# Designing an antibody Fv against a Streptosporangiaceae carrier domain-containing protein

The target, a carrier domain-containing protein from Streptosporangiaceae (possibly one domain of it): MVRERLAAMVASASDGAVTAEEAMAAAVPLSALGITSLAQMRLIDAVENEFEVEIDLAGDGFELLDDLDVLERYIKAHRSDS

The starting Fv, numbered sequentially along each chain: VH: QVQLKQSDAELVKPGASVKISCKASGYTFTNRNIHWVKQKPEQGLDWIGYIAPKNGNTKYNEKFKDKVTLTADKSSSTASMHLNSLTSEDSAVYFCKRISGAQEYWGQGTTLTVSS VL: DILMTQSHKFMSTSVGDRVSITCKASQDIYVSLAWYQQKPGRSPKVLIYSGSLRATGVPDRFTGSGSGTDFTLTISNVQSEDLTDYFCQQKYSETRTFGVGTKLELK

Co-folded model of the target and the binder:
């Protein structure tokens, strides 16, 4: 499932600082859980490679990286094979 | 290192067609869109559109939809812009670019001169 | 289409000064604006994205501010390499549009 894959990517991008379970259960922005700017850049790269979507923060907004529901909806709307 | 290398400058006559190419390296070509931008001398920039190399899906600025056709060749990692029915208004520098997060990677530009 | 207006095509300054370049959108674009620098014969370079966030490797003397319709790029302590062209781009609508640019020149 896309959401579970995103949670795993958060865990990998943060070197385990935020676990996949914490990301799945988050009721606050992921940045509030301690995701660094470097981890966010790693997350962007992972998402773009895995789902073949373009992320443009100037247009899409930084909030895209803070909420897995928002990110999942973005991916489903922009995947070339949807 | 991400790099976009564009084809050489073109001098063409009005009414002709031209292809400007953009060869990508340093990343998986199918993972990112290629955007195209027009810059006329001493004037602003116009966004032309993009192509998604994975499936060939395109989005065009309405201003260019009858002038421009965007294509991508996965086997050569090359995006191309085809301009038809050239006029002096098409004389410009054309850029390809790729966007990832806050990063933008631009080709070096291709100068097109349409002269009778 | 969203019209992006840079009211000054040319601005004169001196090395060490502070200068502000403005960009106005014809409608609310929230913060969906980027600022670019372009040197002669070169491709554009992103300086500021999302209205105020500095791109990687961009010196602290470049500051973006504003939201909605009115945006400002401020260059503090102008350096000689800063005497070039600057333009904004809105990324709010799918049809992205640019300002016509402002050339920063030596006074």
């Amino acid at each position: 499932m896309v959401r579970e894959r995103l949670a795993a990517m958060v865990a990998s991008a943060s070197d385990g600082a935020v676990t996949a379970e914490e990301a799945m259960a988050a009721a606050v922005p992921l940045s509030a859980l301690g995701i660094t700017s470097l981890a966010q850049m790693r997350l962007i790269d992972a998402v773009e490679n895995e789902f073949e979507v373009e992320i443009d923060l100037a247009g899409d907004g930084f909030e895209l990286l803070d909420d897995l529901d928002v990110l999942e909806r973005y991916i489903k709307a922009h995947r070339s094979d949807s | 290192q991400v790099q976009l290398k564009q084809s050489d400058a073109e001098l063409v006559k009005p009414g002709a067609s031209v292809k400007i190419s953009c060869k990508a390296s340093g990343y998986t070509f199918t993972n990112r869109n290629i955007h195209w931008v027009k810059q006329k001398p001493e004037q602003g920039l116009d966004w032309i559109g993009y192509i998604a190399p994975k499936n060939g899906n395109t989005k065009y600025n309405e201003k260019f939809k009858d002038k421009v056709t965007l294509t991508a060749d996965k086997s050569s990692s090359t995006a191309s812009m085809h301009l038809n029915s050239l006029t002096s208004e098409d004389s410009a520098v054309y850029f390809c670019k790729r966007i990832s997060g806050a990063q933008e990677y631009w080709g070096q530009g291709t100068t097109l001169t349409v002269s009778s | 289409d969203i019209l992006m207006t840079q009211s000054h095509k040319f601005m004169s300054t001196s090395v060490g000064d502070r200068v502000s370049i403005t960009c106005k959108a014809s409608q609310d674009i929230y913060v969906s604006l980027a600022w670019y620098q372009q040197k002669p014969g070169r491709s554009p370079k992103v300086l500021i994205y999302s209205g105020s966030l500095r791109a990687t490797g961009v010196p602290d003397r470049f500051t973006g501010s504003g939201s909605g319709t009115d945006f400002t790029l401020t260059i503090s302590n102008v350096q000689s390499e800063d005497l070039t062209d600057y333009f904004c781009q809105q990324k709010y609508s799918e049809t992205r549009t640019f300002g016509v640019g402002t050339k920063l020149e030596l006074k």

All structures and outcomes here are computed predictions, with no experiments behind them.

## Heavy-chain CDR-H1 and CDR-H3

Trial 1, heavy-chain N31D/N33F, is predicted to be harmful. In the parent (the best design so far), N31 hydrogen-bonds to target N49 and N33 rests against target E54. The variant cannot be placed reliably on the target, so neither substitution can be singled out.

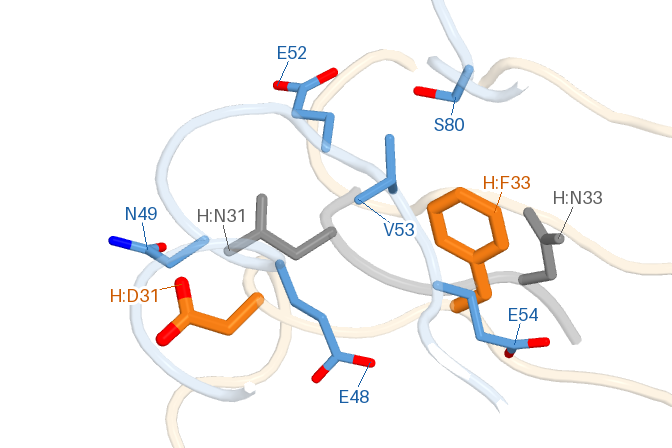
Heavy-chain N31D/N33F, with old side chains gray, new ones orange, and target residues including N49 and E54 blue. Dashes in these pictures mark polar contacts in a single prediction; the text counts only contacts that most of the models share.

Trial 2 makes heavy-chain G101F, and the modelled interaction gets weaker. The glycine's backbone hydrogen-bonds to the backbone of target I55 and L57. A phenyl ring may be hard to fit around that pairing in this parent, though there is no dependable model of the variant to check.

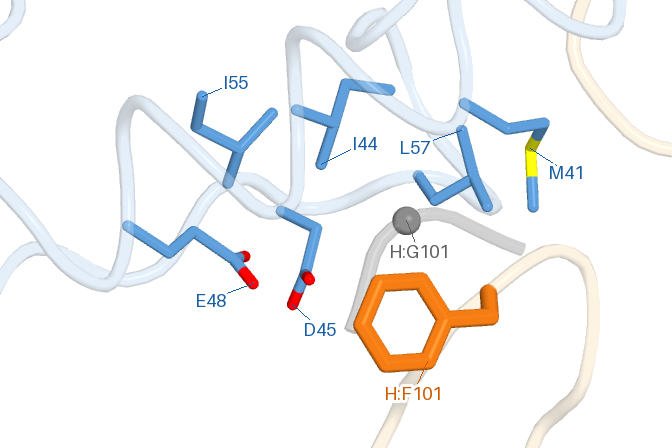
Heavy-chain G101F near target M41, I55 and L57.

In trial 3, heavy-chain A102L is a predicted loss. The alanine only grazes target L57, and the leucine variant has no well-defined binding position, so the contacts leave this result unexplained.

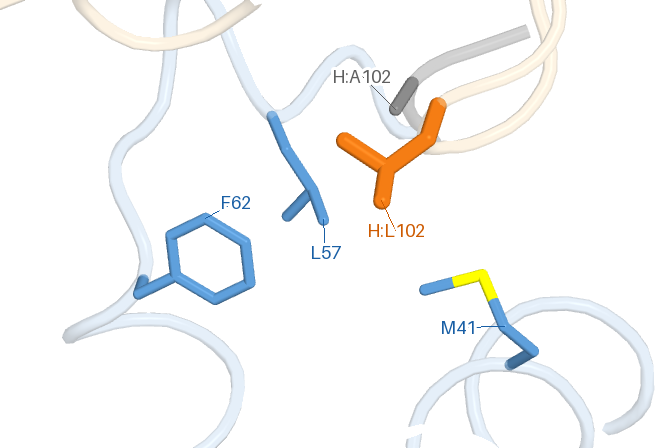
Heavy-chain A102L with target M41, L57 and F62.

Trial 4, heavy-chain N33Y, is computed to be unfavorable. A large ring with a hydroxyl replaces the small amide lying against target E54. Where it would sit is uncertain, and the starting design remains the parent.

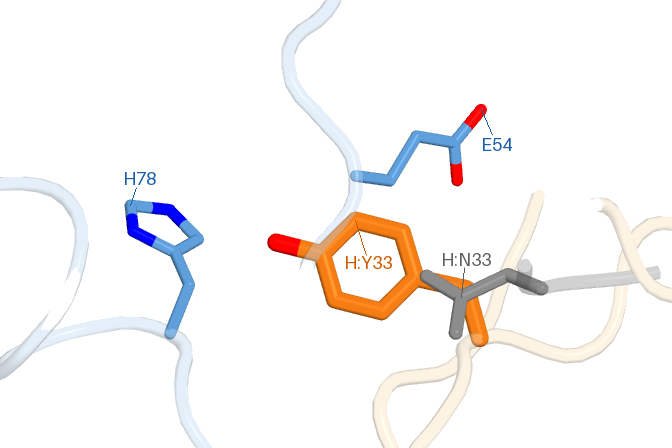
Heavy-chain N33Y with target E54 and H78.

Trial 5 combines heavy-chain N33F/S100Y for a predicted gain, and both substitutions are kept. Where N33 touched only target E54, F33 lies across E52, V53, E54 and S80. Y100 trades serine's hydrogen bond to target E48 for one to D45, and packs against target M41 and D45. Nearby, heavy-chain K54 and N57 gain hydrogen bonds while R32 and N55 lose theirs.

Rings can suit an acidic surface because even glutamate offers carbon atoms to pack against. This trial alone cannot divide the credit, and N33F was also part of trial 1's losing pair, so its surroundings probably matter.

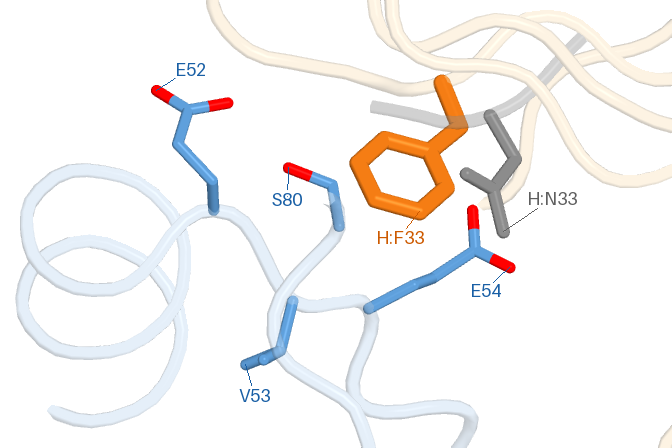
Heavy-chain N33F with target E52, V53, E54 and S80.

Trial 6 is heavy-chain H35V, and the predicted effect is strongly negative. H35 both touches and hydrogen-bonds to target E54. Valine is shorter and has no side-chain donor, so it plausibly leaves that carboxylate short of a partner, although the variant's placement is unreliable.

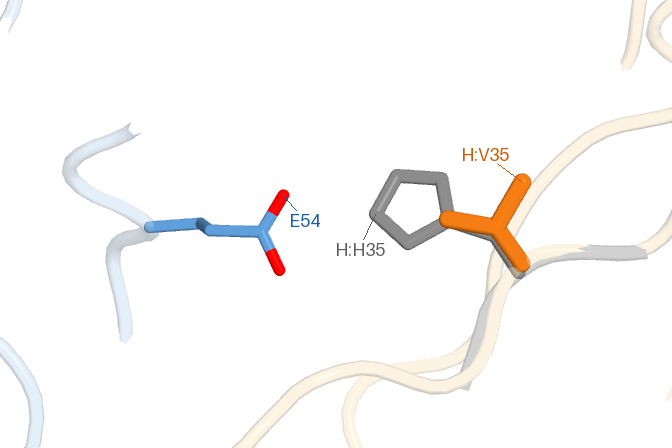
Heavy-chain H35V overlaid on the parent's pose, beside target E54.

Trial 7, heavy-chain R32N/Y100L, is a large predicted loss. R32 forms salt bridges with target D45 and E48, while Y100 contacts target M41 and hydrogen-bonds to D45. The pair removes both a positive charge and a hydroxyl from this acidic helix. No trustworthy complex emerges, and either change could be responsible.

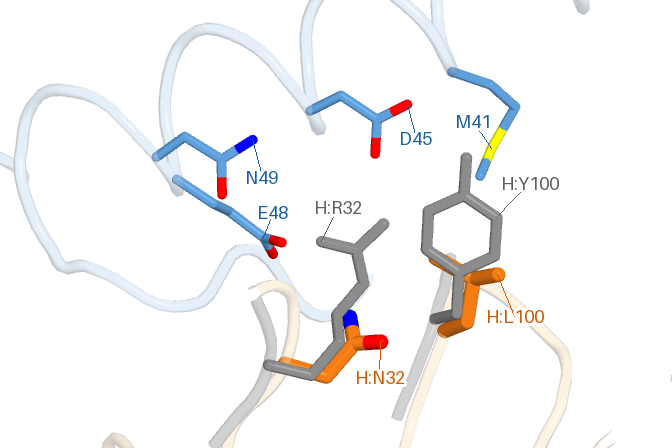
Heavy-chain R32N/Y100L overlaid on the parent's pose, with target M41, D45, E48 and N49.

## Around target residues 56 to 62

Trial 8 pairs heavy-chain N31R with light-chain S50I and is predicted to be harmful. N31 now only brushes target E48 and N49, whereas S50 hydrogen-bonds to the backbone of target L57. Losing the serine hydroxyl is one possible cause, but with paired changes and no reliable structure, the bulky arginine is another.

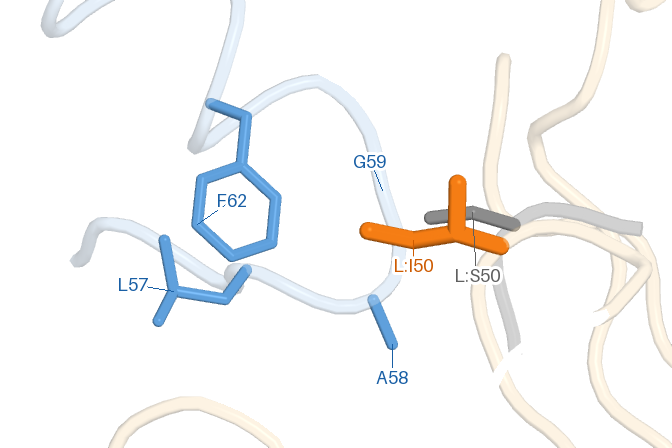
Light-chain S50I with target L57, A58, G59 and F62.

With light-chain Y49V/K91N in trial 9, the modelled interaction gets much weaker. Framework residue Y49 leans on target A58. K91, in CDR-L3, runs along target D56, A58 and G59 and forms a salt bridge with D56. The shorter, neutral replacements probably sacrifice packing and charge pairing, though their arrangement is unresolved.

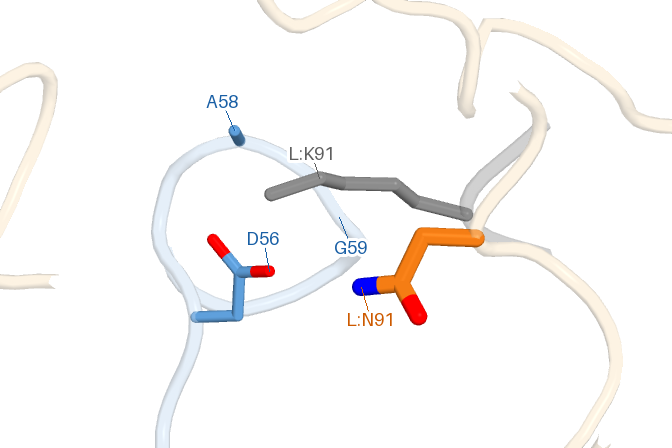
Light-chain K91N overlaid on the parent's pose, with target D56, A58 and G59.

Trial 10 repeats heavy-chain A102L, which is computed to be favorable and joins the parent. Alanine scarcely reached target L57 and A58; leucine packs against both and against F62. That hydrophobic contact apparently outweighs the loss of light-chain S50's hydrogen bond to target L57. The only difference from trial 3 is heavy-chain N33F/S100Y, which may hold the Fv where leucine can use this patch.

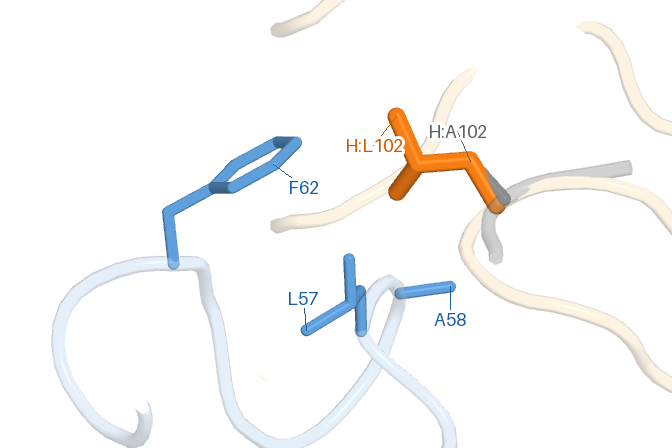
Heavy-chain A102L with target L57, A58 and F62.

## Light-chain 94 and heavy-chain 31 and 100

Trial 11, light-chain E94L in CDR-L3, is predicted to be harmless but no improvement, and it is not kept. The glutamate has no consistent target contact. Leucine reaches target H78, and light-chain S32 and S50 pick up contacts with target G59 and A58. Added contacts do not always produce a better prediction.

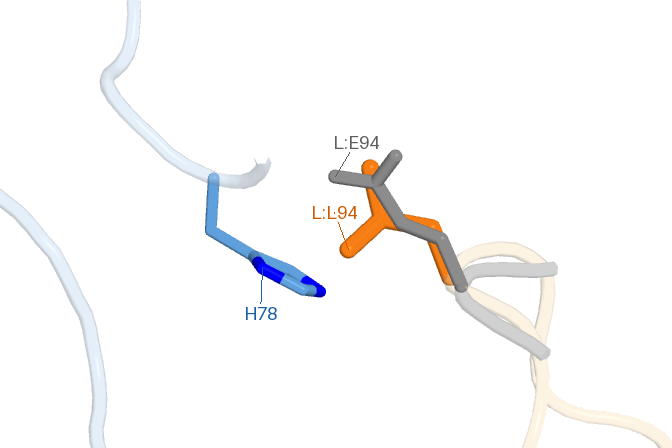
Light-chain E94L with target H78.

Trial 12 makes heavy-chain N31D alone, and the predicted effect is negative. Asparagine's faint contact with target E48 and N49 disappears. Despite new hydrogen bonds elsewhere, heavy-chain K54 loses its salt bridge to target E52, and heavy-chain F33 loses touch with target S80. Repulsion between the aspartate and this acidic face is a reasonable inference, and may have contributed in trial 1.

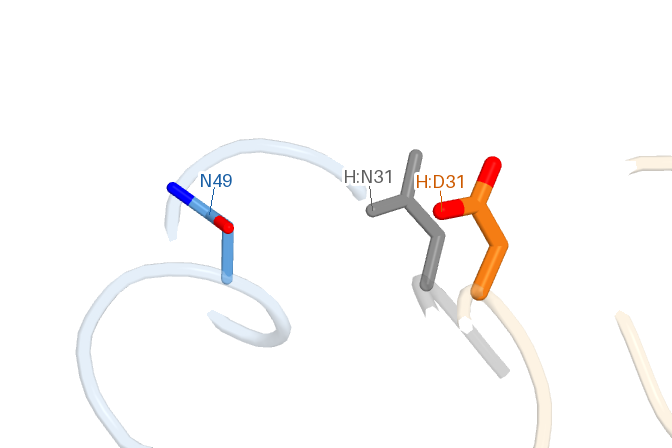
Heavy-chain N31D with target N49.

Trial 13, heavy-chain Y100S with light-chain E94I, is computed to be strongly unfavorable. Serine recovers its hydrogen bond to target E48 but gives up the ring's packing against target M41, I44 and D45. Heavy-chain L102 also slips off target A58. Light-chain 94 makes no lasting contact before or after, and leucine there was neutral, so losing the tyrosine is the likelier cause, although it is not isolated.

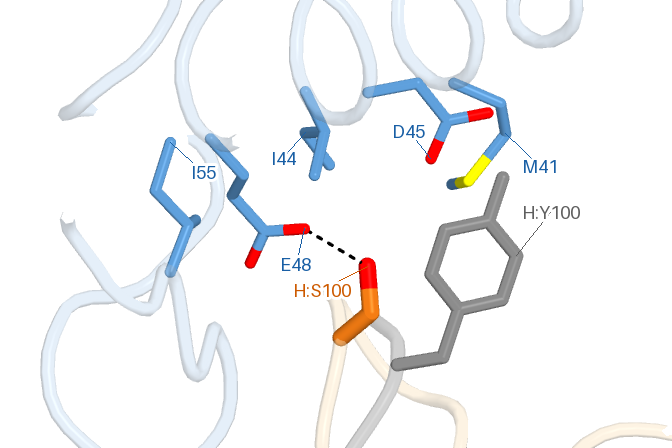
Heavy-chain Y100S with target M41, I44, D45 and E48.

## CDR-H2 and the other heavy-chain loops

Trial 14, heavy-chain N55S in CDR-H2, is a large predicted gain and is carried forward. Asparagine hydrogen-bonded to target S80; serine instead engages target E52 through both its backbone and its side chain. Heavy-chain N57 moves its hydrogen bond from the backbone to the side chain of target S80, and heavy-chain K59 reaches the backbone of target R79 and S82. The smaller residue seems to let the loop settle into a better polar network, even though heavy-chain K54 gives up its salt bridge to target E52.

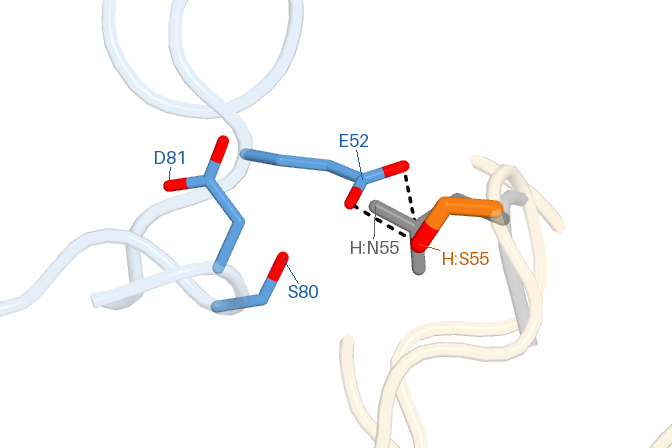
Heavy-chain N55S with target E52, S80 and D81.

In trial 15, heavy-chain G101H leaves the modelled interaction about unchanged, so glycine stays. Histidine preserves the backbone hydrogen bond to target L57, packs against target M41 and L57, and hydrogen-bonds to target D45. Contacts elsewhere are both gained and lost, perhaps cancelling any benefit. Trial 2 therefore cannot mean that only glycine fits; either histidine's polarity or the changed parent could explain the difference.

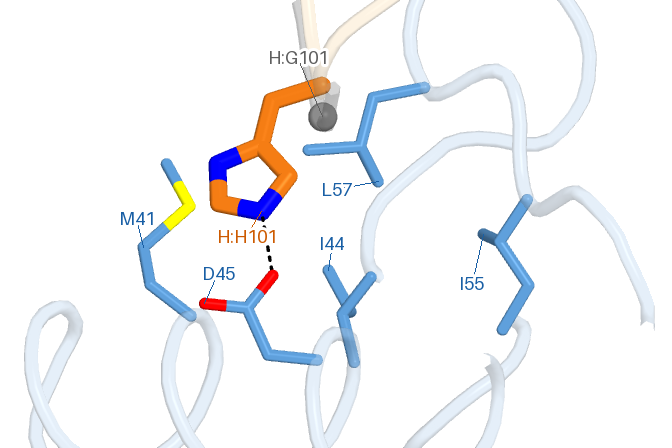
Heavy-chain G101H with target M41, D45 and L57.

Trial 16 is the reversion heavy-chain F33N, which is predicted to be very harmful. Packing across target E52, V53, E54 and S80 shrinks to E54 alone, and heavy-chain K59 loses its hydrogen bonds to the target's tail. This isolates phenylalanine's value in the current parent, where it may also brace the neighboring CDR-H2.

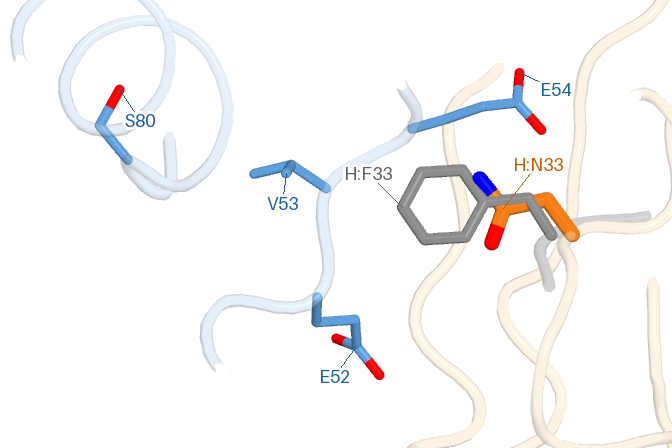
Heavy-chain F33N with target E52, V53, E54 and S80.

## Light-chain CDR-L2

Trial 17, light-chain A55Y, is predicted to be helpful and is kept. Alanine has no persistent target contact, and tyrosine only skims target A58. Heavy-chain R32 regains its hydrogen bond to target N49, while light-chain S50 and heavy-chain K59 lose bonds to the backbone of target A58 and S82, respectively. These contacts do not clearly explain the gain, which may be indirect.

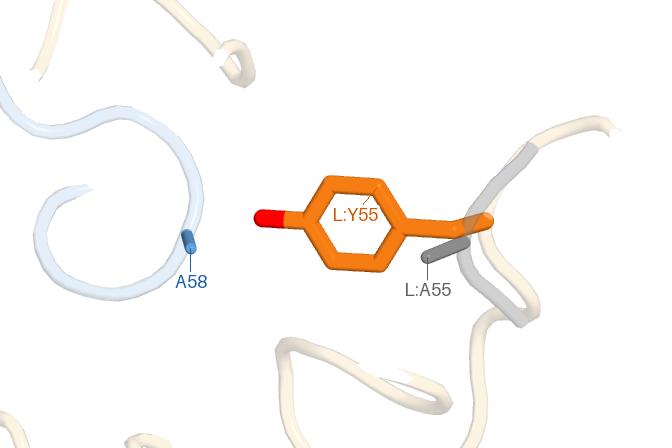
Light-chain A55Y with target A58.

## The whole interface

The best design carries heavy-chain N33F/N55S/S100Y/A102L and light-chain A55Y. Its interface is confidently modelled and is predicted to be far better than the starting one.

Its sequence: VH: QVQLKQSDAELVKPGASVKISCKASGYTFTNRFIHWVKQKPEQGLDWIGYIAPKSGNTKYNEKFKDKVTLTADKSSSTASMHLNSLTSEDSAVYFCKRIYGLQEYWGQGTTLTVSS VL: DILMTQSHKFMSTSVGDRVSITCKASQDIYVSLAWYQQKPGRSPKVLIYSGSLRYTGVPDRFTGSGSGTDFTLTISNVQSEDLTDYFCQQKYSETRTFGVGTKLELK

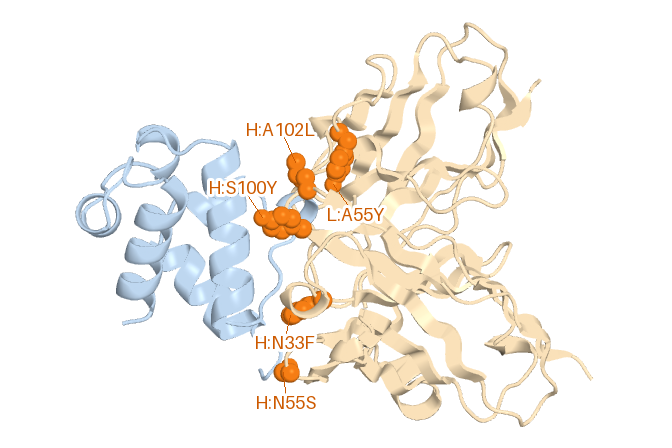
The final complex, with the target pale blue, the binder pale orange, and side chains that differ from the start as orange spheres.

The predictions favor positive charges and hydrogen-bond donors opposite this target's acidic residues. Heavy-chain R32 meets target D45 and E48, heavy-chain H35 meets target E54, and light-chain K91 and R96 meet target D56. Opposite target E52, they prefer a small serine at heavy-chain 55.

Among those polar contacts, they favor broad packing: phenylalanine at heavy-chain 33 over target E52 to E54, tyrosine at heavy-chain 100 against target M41, I44 and D45, and, once those rings are present, leucine at heavy-chain 102 against target L57, A58 and F62. Heavy-chain 101 pairs with the backbone of target L57 as either glycine or histidine. Tyrosine at light-chain 55 is favored for less obvious reasons.

The predictions argue against aspartate at heavy-chain 31, valine at heavy-chain 35, and variants that strip away the interface rings or the salt bridges to target D45, E48 and D56. They offer no reward for a hydrophobic residue at light-chain 94. Single bulky substitutions at heavy-chain 33, 101 and 102 are all unfavorable in the starting design, but A102L shows that a predicted loss can be worth revisiting once its neighbors change.